Designing a nanobody against cytochrome c from Mesorhizobium soli

A tryptophan, the only one in the target's sequence, sits in a helix at the site studied here on cytochrome c from Mesorhizobium soli. The binder is a nanobody of 123 residues. Every structure and every change in binding described below comes from a computer model assessing predicted complexes, with nothing measured in the laboratory.

Target sequence: MFVLLAAAFPACILAAQERPNGQEEFRTYCASCHGISGRGNGIMAELLVKKPADLTVLAKNNGGRFPQDKVIATIDGRVEVAGHGAREMPVWGKIFRSDHEATNSAVSAEDRILALAYYIRSIQQR

Starting nanobody: QVQLQESGGGLVQAGGSLRLTCALSERILSFISMGWFRQPPGKEREFVASLFWPLNLTHYTDSVKGRFTISRDNAENTLYLQMNSLKTEDTAVYYCAASRKPAFVYAEQYDYWGQGTQVTVSS

Predicted structure:
Amino acid sequence: MFVLLAAAFPACILAAQERPNGQEEFRTYCASCHGISGRGNGIMAELLVKKPADLTVLAKNNGGRFPQDKVIATIDGRVEVAGHGAREMPVWGKIFRSDHEATNSAVSAEDRILALAYYIRSIQQR
Amino acid sequence: QVQLQESGGGLVQAGGSLRLTCALSERILSFISMGWFRQPPGKEREFVASLFWPLNLTHYTDSVKGRFTISRDNAENTLYLQMNSLKTEDTAVYYCAASRKPAFVYAEQYDYWGQGTQVTVSS
């Protein structure tokens, strides 16, 4: 008597999840300046001429709407951001692209930037 | 495998100078943070200097500020620590360290370490 009642989910479900973790990427690359909570109080903040931005108030300071395209462009380094100074924030787009080429990673620089932007969106104050 | 090798340590009189060199087995441009730490006799390892390359940002522990300079030479794949006006309390084993991620004053932020070079400052 063979009981094959296991509804086998396809194995491909387990292999499909190659997404960067936005919280982990933030903790790794951003928190040293912006702080773990994103409030601009990281351990490197005292070395900077300008205090790192409080990333939890971006939506509040933009009429309640999270400025996603501007955040993506800022992380990428395509746009200088008032309040940061050009010399006060790394050009993460360039760094991540160089890392991607060097490591032959399946995760693109663009995916990492998006994951960061979504994480920053998730920590907005009401 | 990443390897870091310090050199340039030795015995020097107080007031003298030494230049420590850290040779890397990989391109130095692969590391966005580099640092120097030291372990005085009978004490725990302590921070000396750091270089955060993307912003060309350097930081020094207070006791060496104005006397020590961290720098790097990308073509030679080398990190330096220029130590001037040496004092007996600068006596320690000096270690270079590197990270592919932002790192600052905490040793646990650095993933790659050299073997150390002895600096002894006599009075």
């Amino acid at each position: 008597m063979f009981v094959l009642l296991a509804a086998a989910f396809p194995a491909c479900i387990l292999a499909a999840q190659e997404r960067p973790n936005g919280q982990e990427e933030f903790r790794t690359y951003c928190a040293s300046c912006h702080g773990i909570s994103g409030r601009g109080n990281g351990i490197m903040a005292e070395l900077l001429v300008k205090k790192p931005a409080d990333l939890t108030v971006l939506a509040k300071n933009n009429g309640g709407r999270f400025p996603q395209d501007k955040v993506i462009a800022t992380i990428d380094g395509r746009v200088e951001v008032a309040g940061h100074g050009a010399r006060e924030m790394p050009v993460w787009g360039k760094i991540f692209r160089s890392d991607h080429e060097a490591t032959n990673s399946a995760v693109s620089a663009e995916d990492r930037i998006l994951a960061l932007a979504y994480y920053i969106r998730s920590i907005q104050q009401r | 495998q990443v390897q870091l090798q310090e050199s340039g340590g030795g015995l020097v009189q107080a007031g003298g100078s030494l230049r420590l060199t850290c040779a890397l087995s990989e391109r130095i441009l692969s590391f966005i943070s580099m640092g120097w730490f030291r372990q005085p006799p009978g004490k725990e390892r302590e921070f000396v200097a750091s270089l955060f390359w993307p912003l060309n940002l350097t930081h020094y522990t207070d006791s060496v500020k104005g006397r020590f300079t961290i720098s790097r030479d990308n073509a030679e794949n080398t990190l330096y620590l220029q130590m001037n006006s040496l004092k007996t309390e600068d006596t320690a084993v000096y270690y270079c360290a590197a990270s592919r991620k932002p790192a600052f004053v905490y040793a646990e932020q650095y993933d790659y370490w050299g073997q150390g070079t002895q600096v002894t400052v006599s009075s």

Residues are numbered sequentially along each chain, without an antibody numbering scheme. At the start, the binder's Ile32, in CDR1, rests against that tryptophan, target Trp92. From CDR2, Phe52, Pro54 and Leu55 gather around target Pro90, while Leu57 and His59 meet target Leu47. From CDR3, Lys101 and Pro102 lie against the helix bearing target Tyr29, and Phe104 and Tyr106 reach target Ile43. Each round makes one or more substitutions in the incumbent, the best design so far, and is compared with it.

1. Glutamate in place of Pro102, methionine in place of Phe104 and phenylalanine in place of Tyr106, all in CDR3, are together predicted to be severely damaging. In the incumbent, Pro102 rests on target Tyr29, Phe104 covers target Ile43, Met44 and Leu47, and Tyr106 also meets Ile43. The variant cannot be placed reliably, so its contacts are unknown. Adding a charge and removing a ring at a largely nonpolar surface could both be costly, but the effects cannot be separated. The starting design stays.

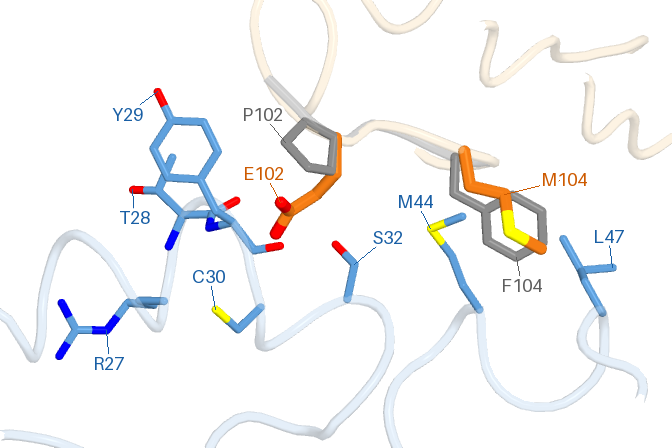
Glutamate at 102 and methionine at 104, laid onto the incumbent's pose near target Tyr29, Met44 and Leu47, with old side chains in gray, new ones in orange and target residues in blue. These views use one predicted model apiece and draw its polar contacts as dashes; the text follows the consensus of the predictions, so the two can differ.

2. With asparagine in place of Phe104 and phenylalanine in place of Tyr106, computed binding goes down. Phe106 keeps the contact that tyrosine makes with target Ile43. Asn104, however, loses Ile43 and only grazes target Met44 and Leu47. A short polar amide is a poor cover for hydrophobic side chains, so position 104 is the likelier cause. Neither substitution is kept.

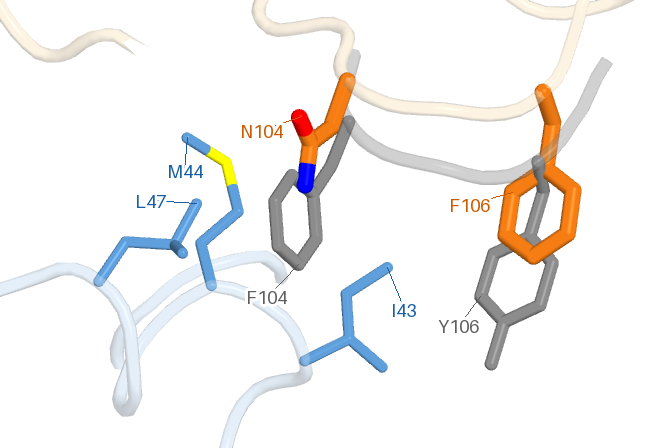
Asparagine at 104 and phenylalanine at 106, with target Ile43, Met44 and Leu47.

3. Isoleucine in place of Leu55, in CDR2, is predicted to be tolerated, with binding about the same. Both side chains lie along the target loop of Glu88, Met89 and Pro90. They are isomers of similar hydrophobicity, and this surface apparently accepts either branching pattern. The incumbent keeps its leucine.

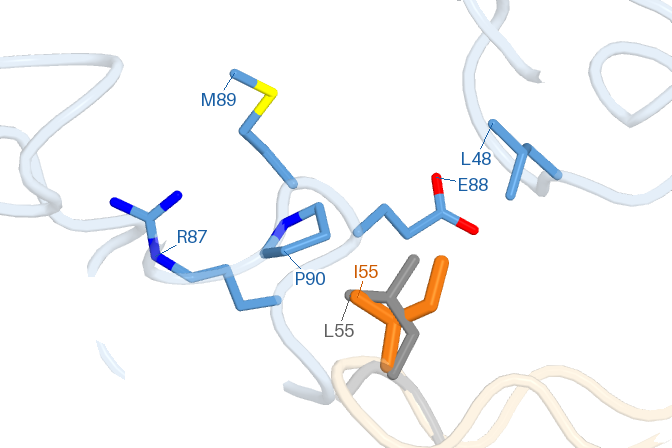
Isoleucine at 55 beside target Glu88, Met89 and Pro90.

4. Predicted affinity decreases sharply with leucine in place of Phe52. This CDR2 ring touches target Met44 and Pro90, linking two separate loops, and without it the model finds no dependable binding arrangement. Aromatic faces pair well with methionine sulfur and with proline rings. Since the substitution is made alone, we can infer that a smaller aliphatic side chain is not enough here. Phe52 stays.

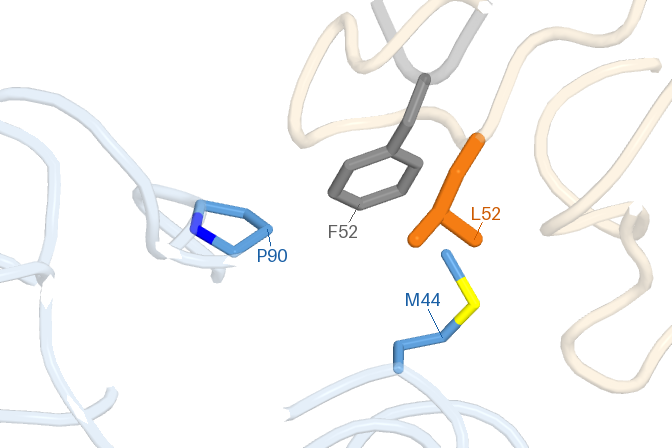
Leucine at 52 with target Met44 and Pro90.

5. Alanine in place of Pro54, threonine in place of Pro102 and leucine in place of Phe104 leave predicted binding greatly reduced. The original residues touch target Pro90 and Ile95, Tyr29, and the Ile43, Met44 and Leu47 patch, respectively. The variant's position on the target is too uncertain to read contacts from. Losing both prolines may loosen CDR2 and CDR3 while leucine offers less surface than phenylalanine, but no single cause can be assigned. All three are discarded.

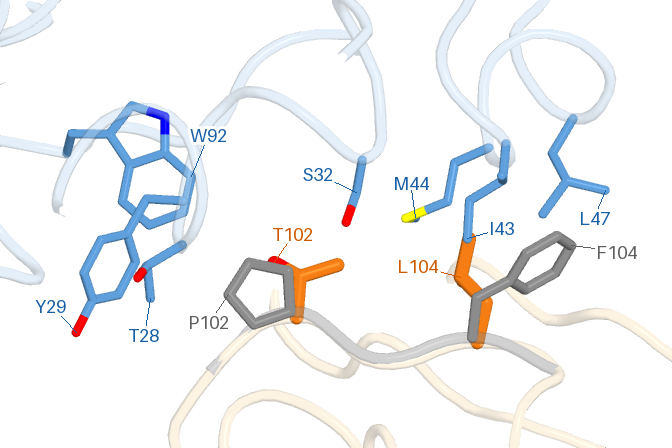
Threonine at 102 and leucine at 104, laid onto the incumbent's pose near target Tyr29, Ile43, Met44 and Leu47.

6. Threonine in place of Ile28, in CDR1, is predicted to be advantageous. The isoleucine has no stable contact with the target, and the threonine only brushes target Ala102. The more substantial changes occur elsewhere: binder Ser30 gains a hydrogen bond to target Ser98, binder Arg100 forms a salt bridge with target Asp99, and binder Leu57 reaches target Leu48. A smaller, polar residue may let CDR1 settle differently against the helix, an indirect effect. This variant becomes the incumbent.

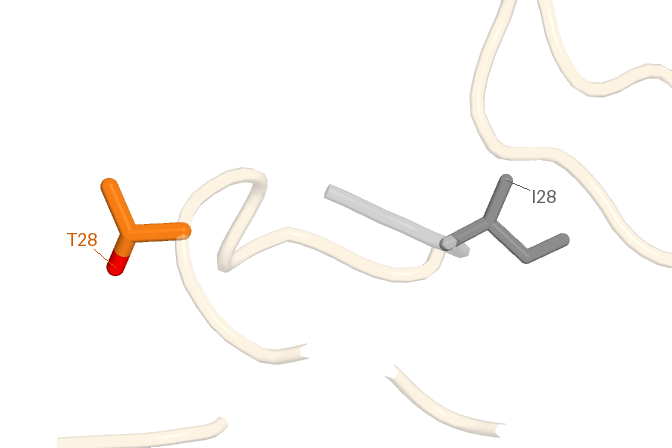
Threonine at binder position 28, with the old binder laid onto the new pose and no target residue close enough to be drawn.

7. Proline in place of Leu55, together with arginine in place of Lys101, sends computed binding far down. Leu55 lines target Glu88, Met89 and Pro90, and Lys101 lies against target Thr28 and Tyr29. No credible complex emerges for the variant. A proline directly after Pro54 could distort CDR2, and arginine keeps the charge of lysine but has a bulkier tip. Either could be responsible, and the incumbent stands.

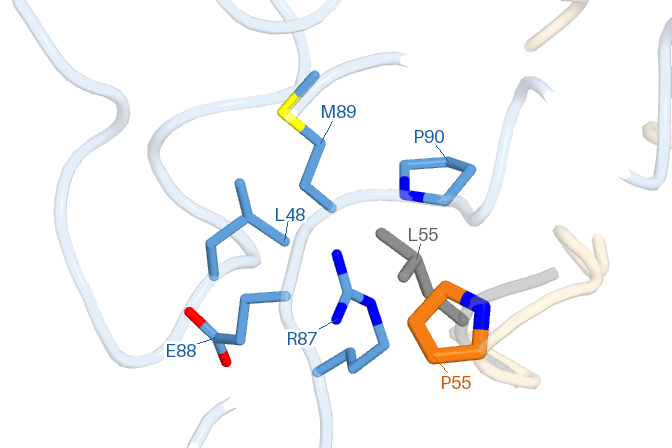
Proline at 55, laid onto the incumbent's pose beside target Glu88, Met89 and Pro90.

8. Serine in place of Pro54 and histidine in place of Phe104 are predicted to be strongly damaging. Ser54 loses target Ile95 and scarcely reaches Pro90. His104 holds target Met44 and Leu47 but lets go of Ile43. Binder Ile32 picks up target Tyr29 and Ile95, evidently without making up the difference. Both substitutions put smaller, more polar groups against hydrophobic surface, a plausible reason for the loss. Neither is carried forward.

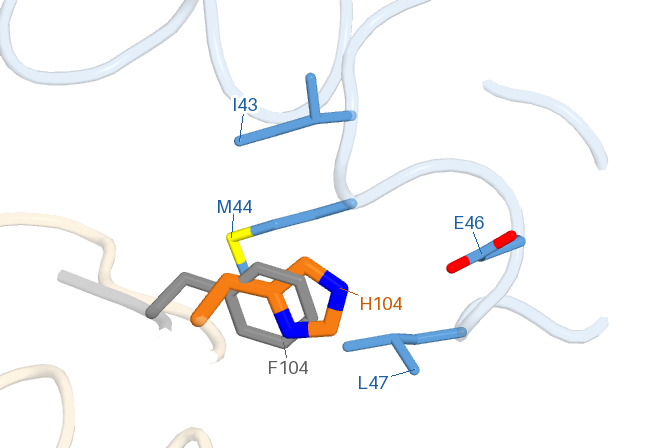
Histidine at 104 with target Ile43, Met44 and Leu47.

9. With methionine in place of Phe52, aspartate in place of Leu55 and tyrosine in place of Arg100, predicted affinity decreases steeply. The model cannot settle on a placement, so we can reason only from the old contacts. The ring between target Met44 and Pro90 is gone, a negative charge replaces the leucine beside target Glu88, and tyrosine cannot form the salt bridge to target Asp99. Any of these might contribute. The incumbent is retained.

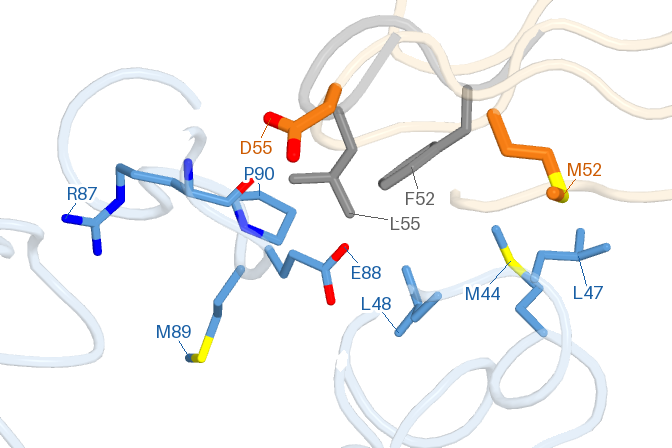
Methionine at 52 and aspartate at 55, laid onto the incumbent's pose near target Met44, Glu88, Met89 and Pro90.

10. Histidine in place of Phe31, in CDR1, and valine in place of Pro102 reduce predicted binding by a wide margin. Neither residue at 31 touches the target consistently. Val102 keeps target Tyr29 and adds Ser32, Met44 and Trp92. Meanwhile, the hydrogen bond from binder Ser30 to target Ser98 disappears, as does the contact of binder Leu57 with target Leu48. These losses may reflect a shifted binder, and they show why a substitution must be judged across the whole interface. The pair is not adopted.

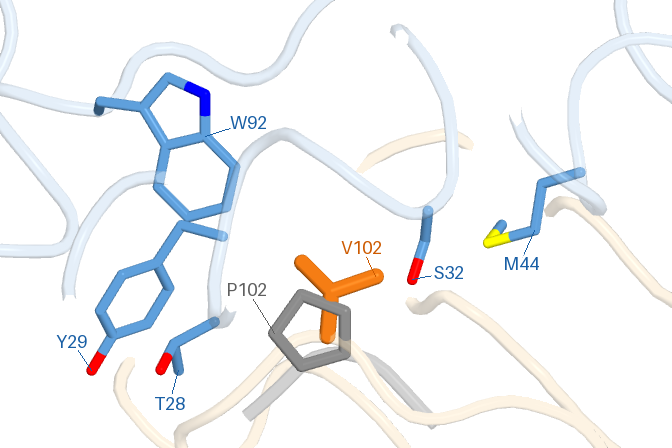
Valine at 102 with target Thr28, Tyr29, Ser32, Met44 and Trp92.

11. Computed binding goes up with valine in place of Trp53, isoleucine in place of Leu55 and valine in place of Pro102. Position 53, in CDR2, makes no lasting target contact before or after. Ile55 keeps target Glu88 and Pro90 but gives up Met89. Val102 touches target Trp92 as well as Tyr29, and binder Phe52 now also reaches Trp92. Closer hydrophobic packing around the tryptophan may explain the gain, although no one substitution can be credited. Valine at 102 appears in round 10 too, so its value seems to depend on its companions. All three enter the incumbent.

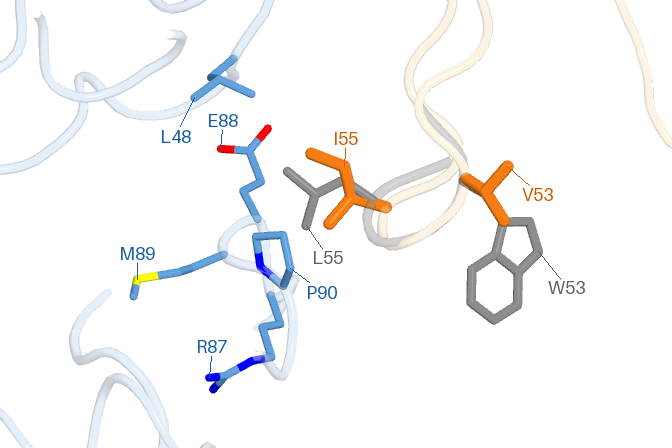
Isoleucine at 55 and valine at 53, with target Glu88, Met89 and Pro90.

12. Isoleucine in place of Leu29, threonine in place of Ser30 and tryptophan in place of Phe104 are predicted to be highly damaging. In CDR1, Ile29 loses the leucine's faint contact with target Ala102 and Thr103, while Thr30 preserves the hydrogen bond to target Ser98. Trp104 still covers target Ile43, Met44 and Leu47. Such small differences in contacts do not explain so large a drop. Crowding by the larger ring or strain from β-branched residues in CDR1 is possible. The incumbent remains.

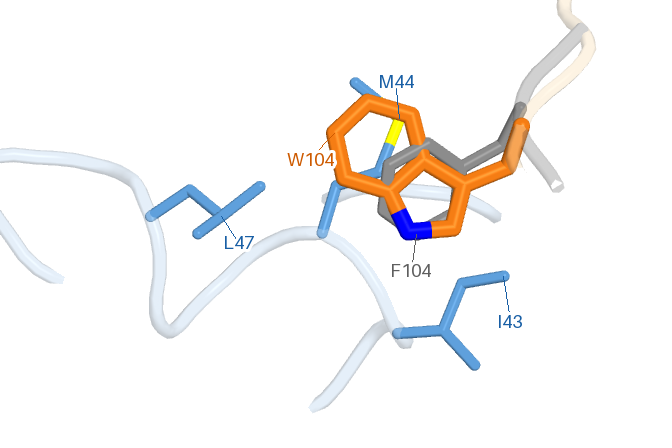
Tryptophan at 104 with target Ile43, Met44 and Leu47.

13. Valine in place of Leu29 leaves predicted binding essentially unchanged. The shorter side chain gives up the light touch on target Ala102 and Thr103, so that contact appears to be worth little. By extension, its loss is an unlikely explanation for round 12. Leu29 is retained.

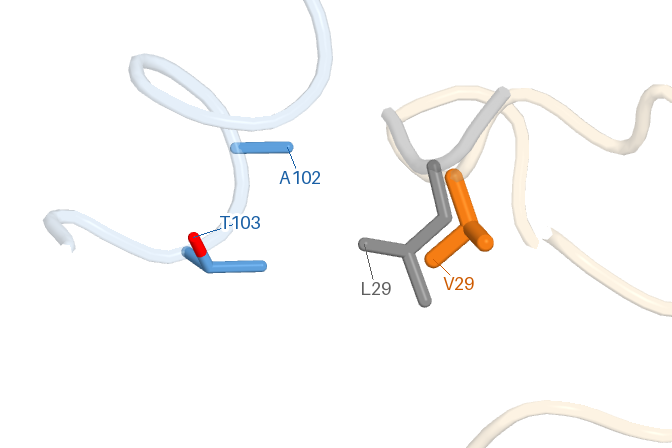
Valine at binder position 29 with target Ala102 and Thr103.

14. Leucine in place of Lys101 and tyrosine in place of Val102 bring a large decrease in predicted affinity. In the incumbent, Lys101 lies against target Thr28 and Tyr29, and Val102 fits against target Tyr29 and Trp92. The variant yields no trustworthy structure of the complex. Tyrosine may be too bulky beside two aromatic residues, and leucine lacks the reach and charge of lysine, but neither idea is tested alone. Both are dropped.

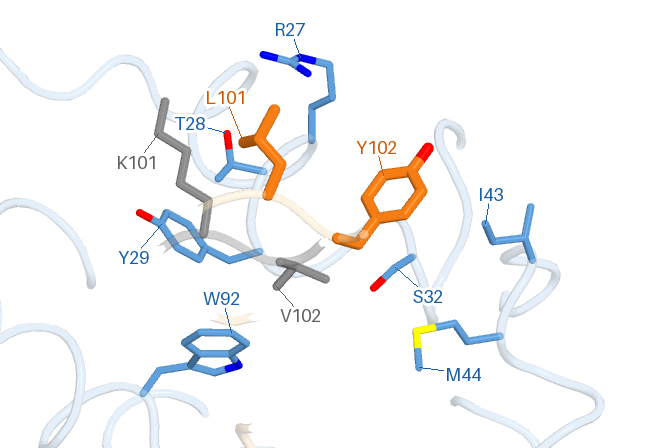
Leucine at 101 and tyrosine at 102, with target Thr28, Tyr29 and Trp92.

15. With histidine in place of Phe31 and aspartate in place of Gln109, in CDR3, predicted binding is improved. Neither position holds a contact with the target, before or after, yet CDR1 changes its grip. Binder Thr28 and the backbone of binder Leu29 form hydrogen bonds to target Ser98, and Leu29 also nestles against that serine. Binder Ser30 gives up its own bond to Ser98, and binder Lys101 leaves target Tyr29. The benefit seems indirect, perhaps through loop conformation. His31 is also part of the weaker variant in round 10, and it cannot be credited separately here. Both substitutions join the incumbent.

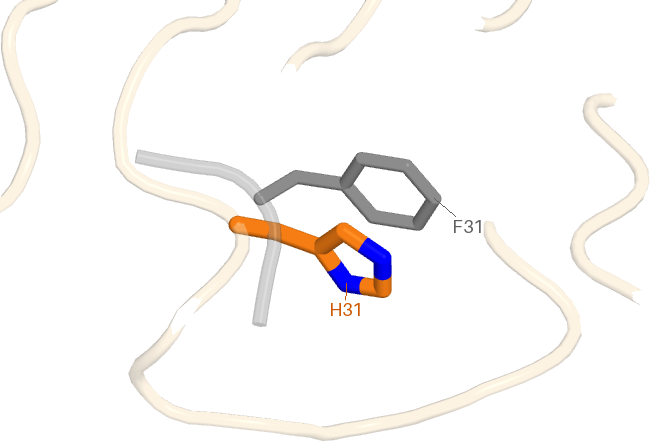
Histidine at 31, with no target residue close enough to be drawn.

16. Computed binding goes down markedly with leucine in place of Phe104. Leu104 loses target Ile43 and only skims Met44 and Leu47, and binder Arg100 loses a contact with target Thr103. This substitution isolates position 104 and suggests that hydrophobicity alone is insufficient: the patch seems to need the size and flat shape of a phenyl ring. That reading is consistent with the poorer predictions for variants carrying methionine, asparagine, histidine or tryptophan here, although each has other changes. Phe104 stays.

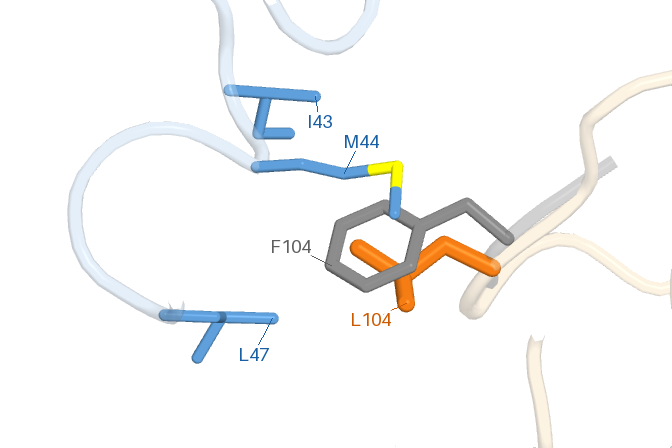
Leucine at 104 with target Ile43, Met44 and Leu47.

The best design overall is the incumbent from round 15. It differs from the start by Thr28, His31, Val53, Ile55, Val102 and Asp109. Its predicted binding is far better than that of the starting nanobody, and its interface is modelled with confidence.

Final nanobody: QVQLQESGGGLVQAGGSLRLTCALSERTLSHISMGWFRQPPGKEREFVASLFVPINLTHYTDSVKGRFTISRDNAENTLYLQMNSLKTEDTAVYYCAASRKVAFVYAEDYDYWGQGTQVTVSS

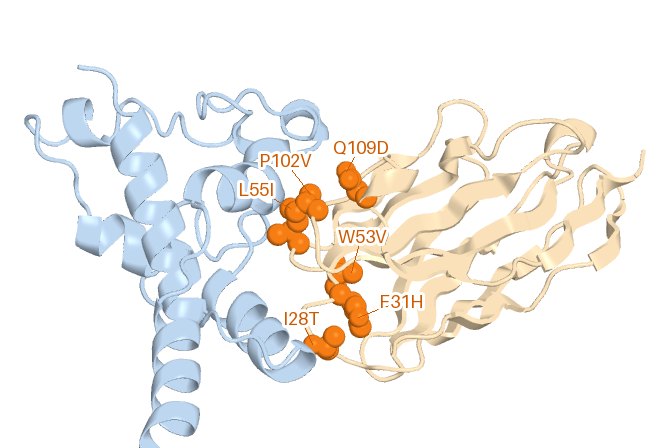
The whole final complex, with the target in pale blue, the binder in pale orange and the side chains that differ from the start as orange spheres.

Against this target, the predictions favor a hydrophobic center built on two binder phenylalanines. Phe52 meets target Met44, Pro90 and Trp92, and Phe104 covers target Ile43, Met44 and Leu47. Leucine alone at either position is predicted to be very damaging. Around these rings, the favored design uses compact nonpolar residues: Ile32 against target Tyr29, Trp92 and Ile95, Pro54 against target Pro90 and Ile95, and Leu57 against target Leu47 and Leu48. Position 55 accepts leucine or isoleucine beside target Pro90, and position 102 takes proline or, in a suitable setting, valine against target Tyr29.

At the edge, the predictions favor polar partners for the target helix carrying Ser98 and Asp99. Binder Thr28 and the Leu29 backbone supply hydrogen bonds to the serine, and Arg100 supplies a positive charge for the aspartate. They argue against shrinking either phenylalanine and, less firmly because these changes come in combinations, against polar or charged groups at 54, 55 and 104, proline at 55, and bulkier rings at 102 and 104. Every predicted gain includes a substitution at a position with little or no target contact, so such positions are worth exploring while the central rings are kept.